Scientist: What is the target, and where does the binder sit?

Colleague: The target is the phosphohistidine phosphatase SixA from Colwelliaceae. The site centres on a helix bearing acidic and aromatic side chains, along with neighbouring strands and loops. All structures and outcomes here are computed predictions, not measurements.

Scientist: The target sequence is: MQVYIMRHGEAQNFVEQGSRDDSQRALTAQGKIEAKMMATWLQKMKISPMQVFVSPYIRAQQTCAIATALMQAAITTLDFITPAGDAKQVHDFIDGWCSEQLEATTEQEHSLLIISHMPLVSYLVAELTQSSNAPIFATAGIAHIDYDTEKMQGVLQRLVSPIELC

The starting design, a 79-residue helical minibinder, is: QILRLFKRLKKRLIRRATQSGFSPEQIEKIQRKFTSAFEKFLEKNGDDDKFSMSDLIKLQKLFHKVLKELKEKKKDDEN

Predicted complex (target, then binder):
Amino acid sequence: MQVYIMRHGEAQNFVEQGSRDDSQRALTAQGKIEAKMMATWLQKMKISPMQVFVSPYIRAQQTCAIATALMQAAITTLDFITPAGDAKQVHDFIDGWCSEQLEATTEQEHSLLIISHMPLVSYLVAELTQSSNAPIFATAGIAHIDYDTEKMQGVLQRLVSPIELC
Amino acid sequence: QILRLFKRLKKRLIRRATQSGFSPEQIEKIQRKFTSAFEKFLEKNGDDDKFSMSDLIKLQKLFHKVLKELKEKKKDDEN
């Protein structure tokens, strides 16, 4: 099972029209460029997730819309993959989903994309790999984990950022 | 199949409770609470022939709530 974890693109620090809920902060122009670069990379690598789980926060939703523009995936918003989300809870959810997909079909190349925030994405890598390795994500960065449902853990294959693709 | 997911989450529950240092009696209590909550979930949702994304999300939230409540009770008892 292939699990991809993506941090949202660069977002605005303030909404100039006054105080707004943090969940409403939108992507910057640079954040949209970052997301588009990663969308192109996903296409070049022939990464076509069957399912995307995305945070309800606007910056994650916008990143998702750009990153998935060239793929056909089921997209589901999860309210527990916000910045303060619990990596253990997310691991339990991912494991259940992965296990059910393998039981429902024997097809190879099952893949999942998760679009969320720092610090959760960093802790989720450590949790999924059952290690102390909690890497720092650049905005729009993508970690690739090869998840083993028998062991209920995975191995970090790569962490890719937009700047590496320039 | 919702029953396979329940069994899978029950294995996850045992693994997490063991890693958190819960006793065998506490683990059994956690399992009974999760099983009771799952039975209540089935009464509301009824049909276990089809499994939806909504069912996965609801059941996972139920699982997390059970584990969180018991961790908080353990902290209260230790204080």

Each design is made from the running best and compared with it. What does H64Y do in the binder's third helix?

Colleague: Predicted affinity is about the same, so histidine stays. It rests against target Q89. Tyrosine keeps that contact and adds a hydrogen bond to target D86, with no evident benefit.

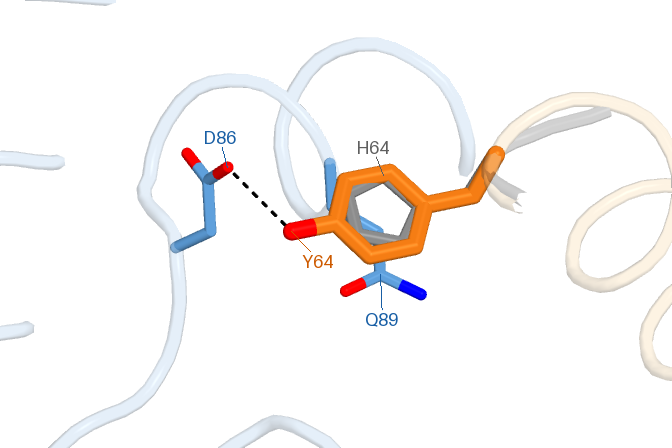
H64Y beside target D86 and Q89, with the old side chain gray, the new one orange and target residues blue. The close-ups each come from a single predicted structure, whose polar contacts are dashed; the text goes by what most predictions agree on, which may be fewer bonds.

Scientist: What about K11Y, in the first helix?

Colleague: Predicted affinity falls, and the mutation is dropped. Lysine lies against target M152, whereas tyrosine cannot be placed reliably. A rigid ring may fit there less easily than a flexible chain.

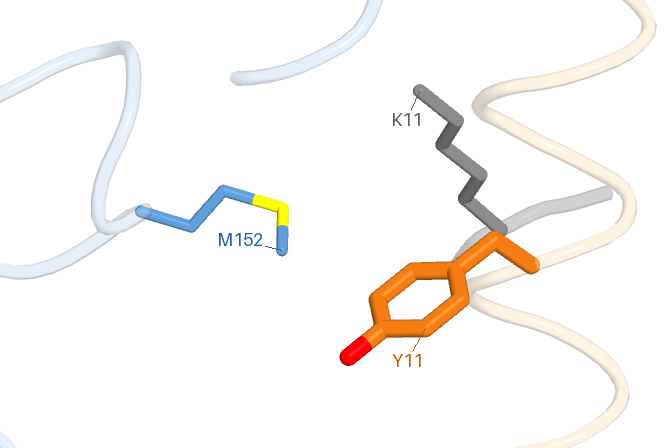
K11Y beside target M152.

Scientist: And L56I with K61N, both in the third helix?

Colleague: The modelled interaction gets much weaker, so neither is kept. Binder L56 sits against target F93 and W97, while binder K61 forms a salt bridge with target D79 and touches F80. Both replacements have uncertain positions. Isoleucine branches closer to the backbone and asparagine lacks the charge, so either could be responsible.

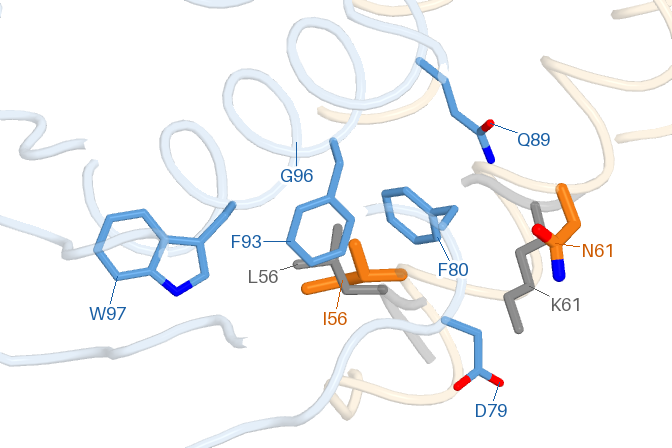
L56I and K61N with target D79, F80, F93 and W97.

Scientist: How does R12K fare in the first helix?

Colleague: It is a poorer predicted binder, and arginine stays. Arginine pairs with target D92 and lies against H91, D95 and M152. Lysine pairs with both aspartates but loses target H91. Elsewhere, binder R4 and R8 lose their salt bridges, and binder R16 loses a hydrogen bond. Charge alone seems insufficient, and arginine's broad, flat tip may help seat the helix.

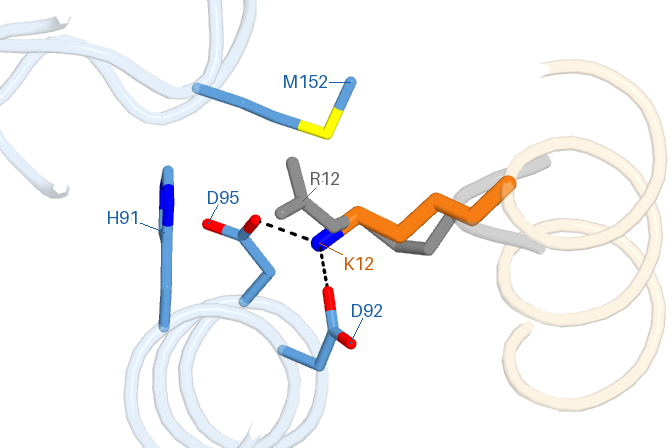
R12K among target H91, D92, D95 and M152.

Scientist: What happens with F51K, in the loop before the third helix?

Colleague: Predicted affinity holds about level, leaving the running best unchanged. Phenylalanine touches target E100, while lysine finds no lasting partner, which suggests that this contact contributes little.

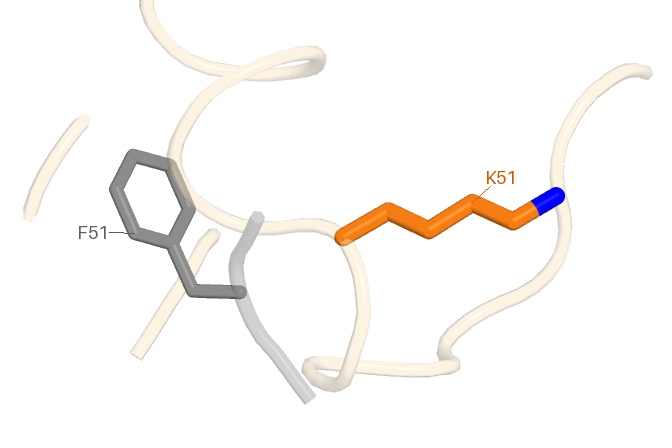
F51K with the old binder laid onto the new pose and no target residue close enough to draw.

Scientist: And I57V, in the third helix?

Colleague: Predicted affinity is lower, so isoleucine remains. It reaches target L78 and F93, but valine, a carbon smaller, reaches only F93. Contacts made by binder R12 and Q60 also shift. The extra carbon probably helps fill this hydrophobic patch.

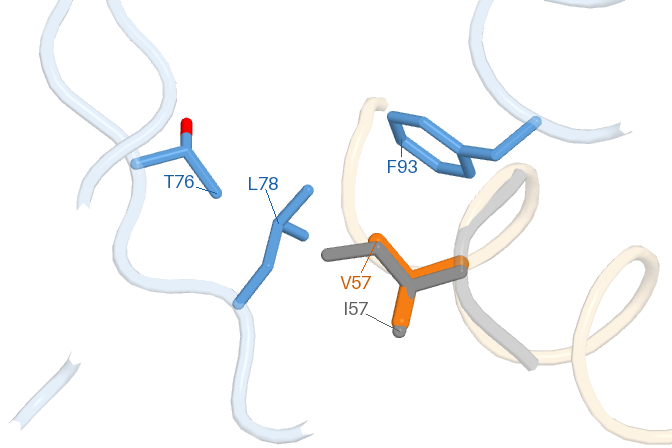
I57V near target T76, L78 and F93.

Scientist: What about R16Q in the first helix together with M53F in the third?

Colleague: Predicted affinity falls sharply, and both are discarded. Binder R16 forms salt bridges with target D92 and E127 and a hydrogen bond to the backbone of target K88. Binder M53 nestles against target Q51, F53 and T76. Neither new side chain has a dependable position, and this design cannot separate their effects.

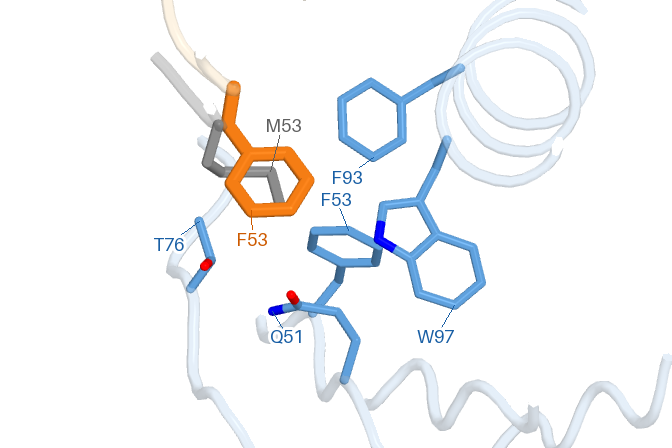
Binder M53F with target Q51, F53, T76, F93 and W97.

Scientist: What do L56A and H64S do in the third helix?

Colleague: They give a poorer predicted binder and are not kept. Alanine loses leucine's contacts with target F93 and W97, while serine still touches target Q89 and hydrogen-bonds to it. Binder R16 also loses its bonds to target E127 and the K88 backbone. Lost hydrophobic packing is a plausible cause, though neither mutation is isolated.

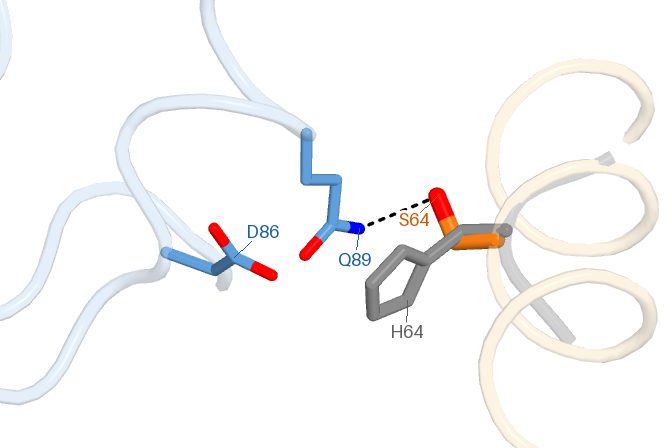
H64S beside target D86 and Q89.

Scientist: And R16Q alone?

Colleague: The modelled interaction gets far weaker, so arginine stays. Glutamine's placement is uncertain, and a shorter, neutral side chain cannot reproduce the salt bridges to target D92 and E127. This mutation could account for the earlier loss alongside M53F, whose own effect remains unknown.

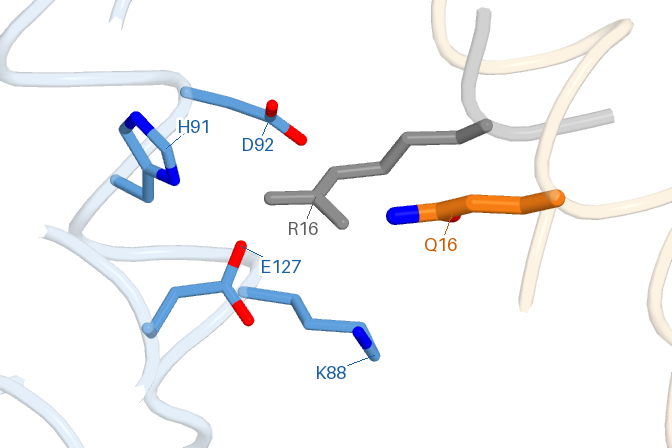
R16Q with target K88, H91, D92 and E127.

Scientist: What does R15I do, one position along?

Colleague: Predicted affinity rises, and this design becomes the running best. Arginine leans on target M152, while isoleucine only grazes it, so the contacts do not explain the gain.

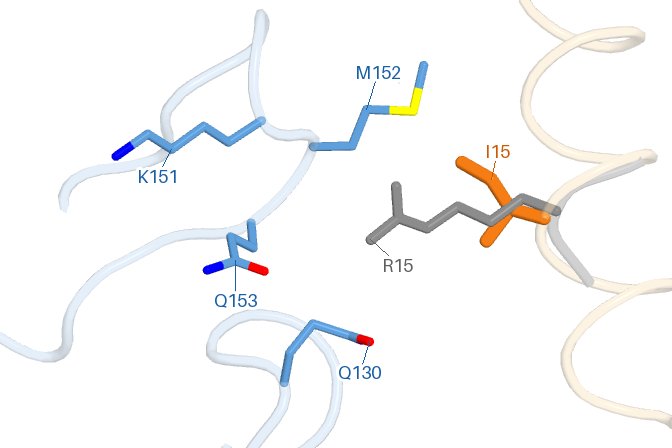
R15I near target Q130, K151, M152 and Q153.

Scientist: With binder I15 in place, how does R16Q fare?

Colleague: Predicted affinity is again far lower, and the mutation is dropped. In the running best, arginine still links target D92, E127 and the K88 backbone, whereas glutamine cannot be confidently located. The need for arginine appears to survive the change next door.

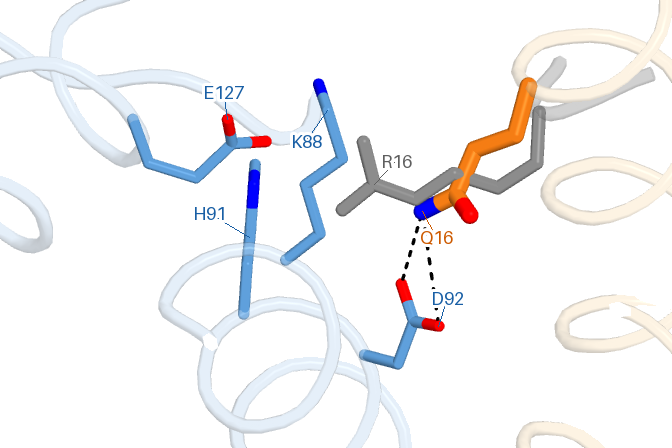
R16Q among target K88, H91, D92 and E127.

Scientist: What about Q19E in the first helix with Q60F in the third?

Colleague: The modelled interaction gets stronger, and both join the running best. Binder Q19 hardly reaches target K88 and Q130, but glutamate makes a salt bridge with K88. Binder Q60 lies against target F80, Q89 and F93, hydrogen-bonding to Q89. Phenylalanine gives up that bond, keeps the packing and also touches target D92.

Meanwhile, binder R4 switches its salt bridge from target E100 to E103, and binder L5 meets target E100. The new charge pair and the more hydrophobic side chain could each help, but neither can be credited alone.

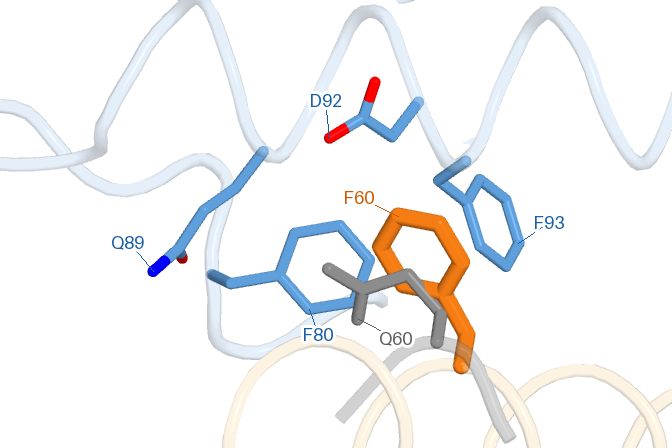
Q60F with target F80, Q89, D92 and F93.

Scientist: And R16L with E19K, in the first helix?

Colleague: That is a much poorer predicted binder, so the running best stands. Neither replacement is placed with confidence. Leucine cannot make arginine's salt bridges with target D92 and E127, and lysine puts a positive charge where glutamate pairs with target K88. Both plausibly spoil the charge matching, in unknown proportions.

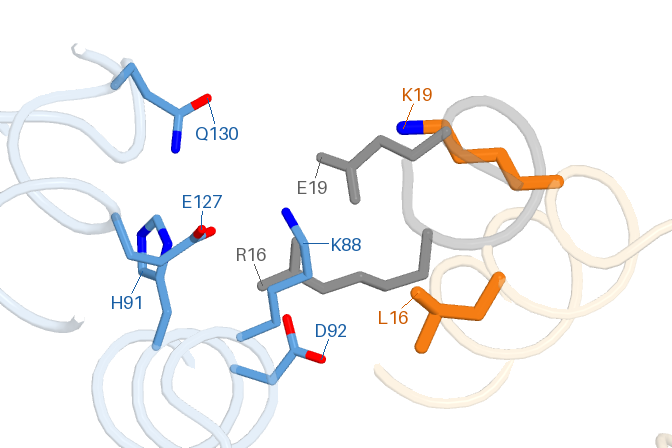
R16L and E19K near target K88, H91, D92, E127 and Q130.

Scientist: What happens with F63H, in the third helix?

Colleague: Predicted affinity falls, and phenylalanine is retained. Both rings touch target D92. Elsewhere, binder R12 loses contact with target H91, while binder R4 regains its salt bridge to target E100. These shifts offer no clear explanation, though the larger, less polar ring may support the interface better.

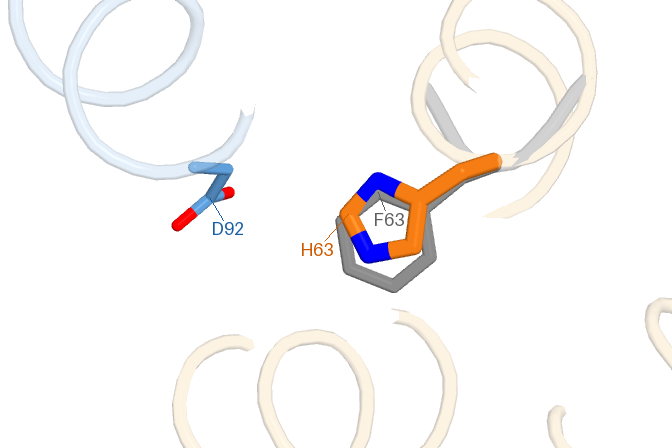
F63H beside target D92.

Scientist: How about F60M, in the same helix?

Colleague: Predicted affinity is higher, making this the running best. Methionine keeps phenylalanine's contacts with target D92 and F93 but gives up F80 and Q89. Binder K61 now rests on target F80, binder H64 hydrogen-bonds to target Q89, and binder F51 touches target E100. A flexible hydrophobic chain may let the surrounding residues settle closer than the ring allows.

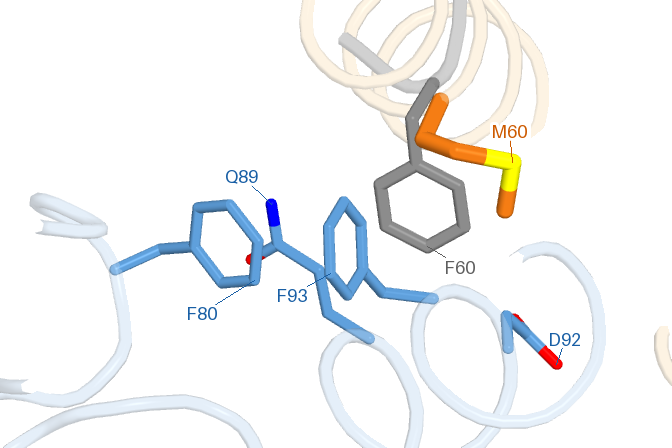
F60M with target F80, Q89, D92 and F93.

Scientist: What does E43K do in the second helix?

Colleague: The modelled interaction is essentially unchanged, and glutamate stays. Neither side chain makes a persistent contact with the target, which probably explains why reversing the charge matters so little.

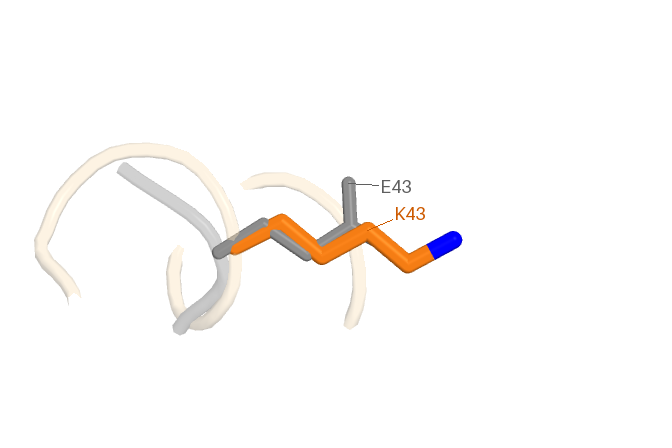
E43K, with no target residue near enough to be drawn.

Scientist: And Q1Y at the binder's N-terminus with L56E in the third helix?

Colleague: Predicted affinity falls steeply, so neither is carried forward. Tyrosine rests on target E100, which glutamine only brushes. Glutamate merely skims target F93, G96 and W97, losing leucine's packing against the rings. Binder L5 and F51 also lose target E100, and binder K61 loses target F80, although binder H64 gains contact with target D92. A negative charge against an aromatic patch is the likelier cause, but Q1Y may contribute.

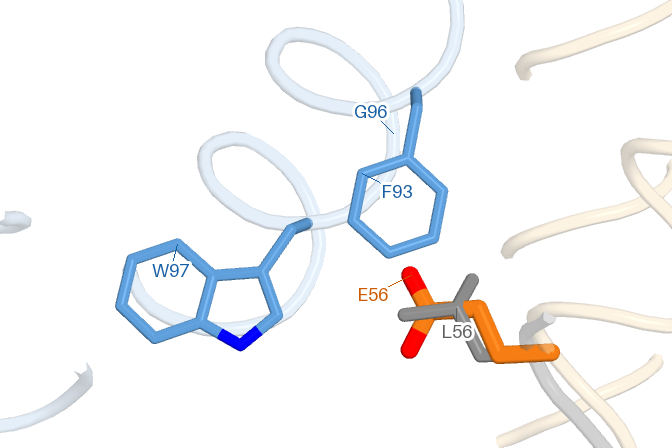
L56E beside target F93, G96 and W97.

Scientist: Which design is best overall?

Colleague: The one carrying R15I, Q19E and Q60M, with position 60 reached by way of phenylalanine. It is a far better predicted binder than the starting design, and its interface is modelled with confidence.

Its sequence is: QILRLFKRLKKRLIIRATESGFSPEQIEKIQRKFTSAFEKFLEKNGDDDKFSMSDLIKLMKLFHKVLKELKEKKKDDEN

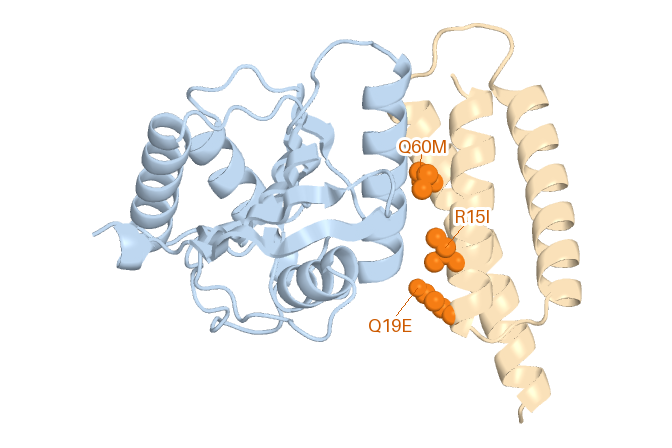
The whole final complex, with the target pale blue, the binder pale orange and the side chains that differ from the start as orange spheres.

Scientist: So what does this target want from a binder?

Colleague: The predictions favor a charged first helix beside a more hydrophobic third helix. In the first, they most clearly favor arginine at binder position 16, reaching target D92 and E127. They also prefer arginine over lysine at 12, lysine over tyrosine at 11, and isoleucine over arginine at 15. Glutamate at 19 complements target K88, though its benefit is not isolated.

In the third helix, they favor hydrophobic side chains around target L78, F93 and W97: isoleucine at binder position 57, flexible methionine at 60 and, judging only from paired mutations, leucine at 56. Phenylalanine is preferred over histidine at 63. Binder positions 43, 51 and 64 tolerate the single mutations tried.

The predictions argue against removing binder R16, and suggest avoiding smaller or charged side chains in place of binder L56 and I57. An added hydrogen bond or a conserved charge does not by itself ensure a better predicted binder.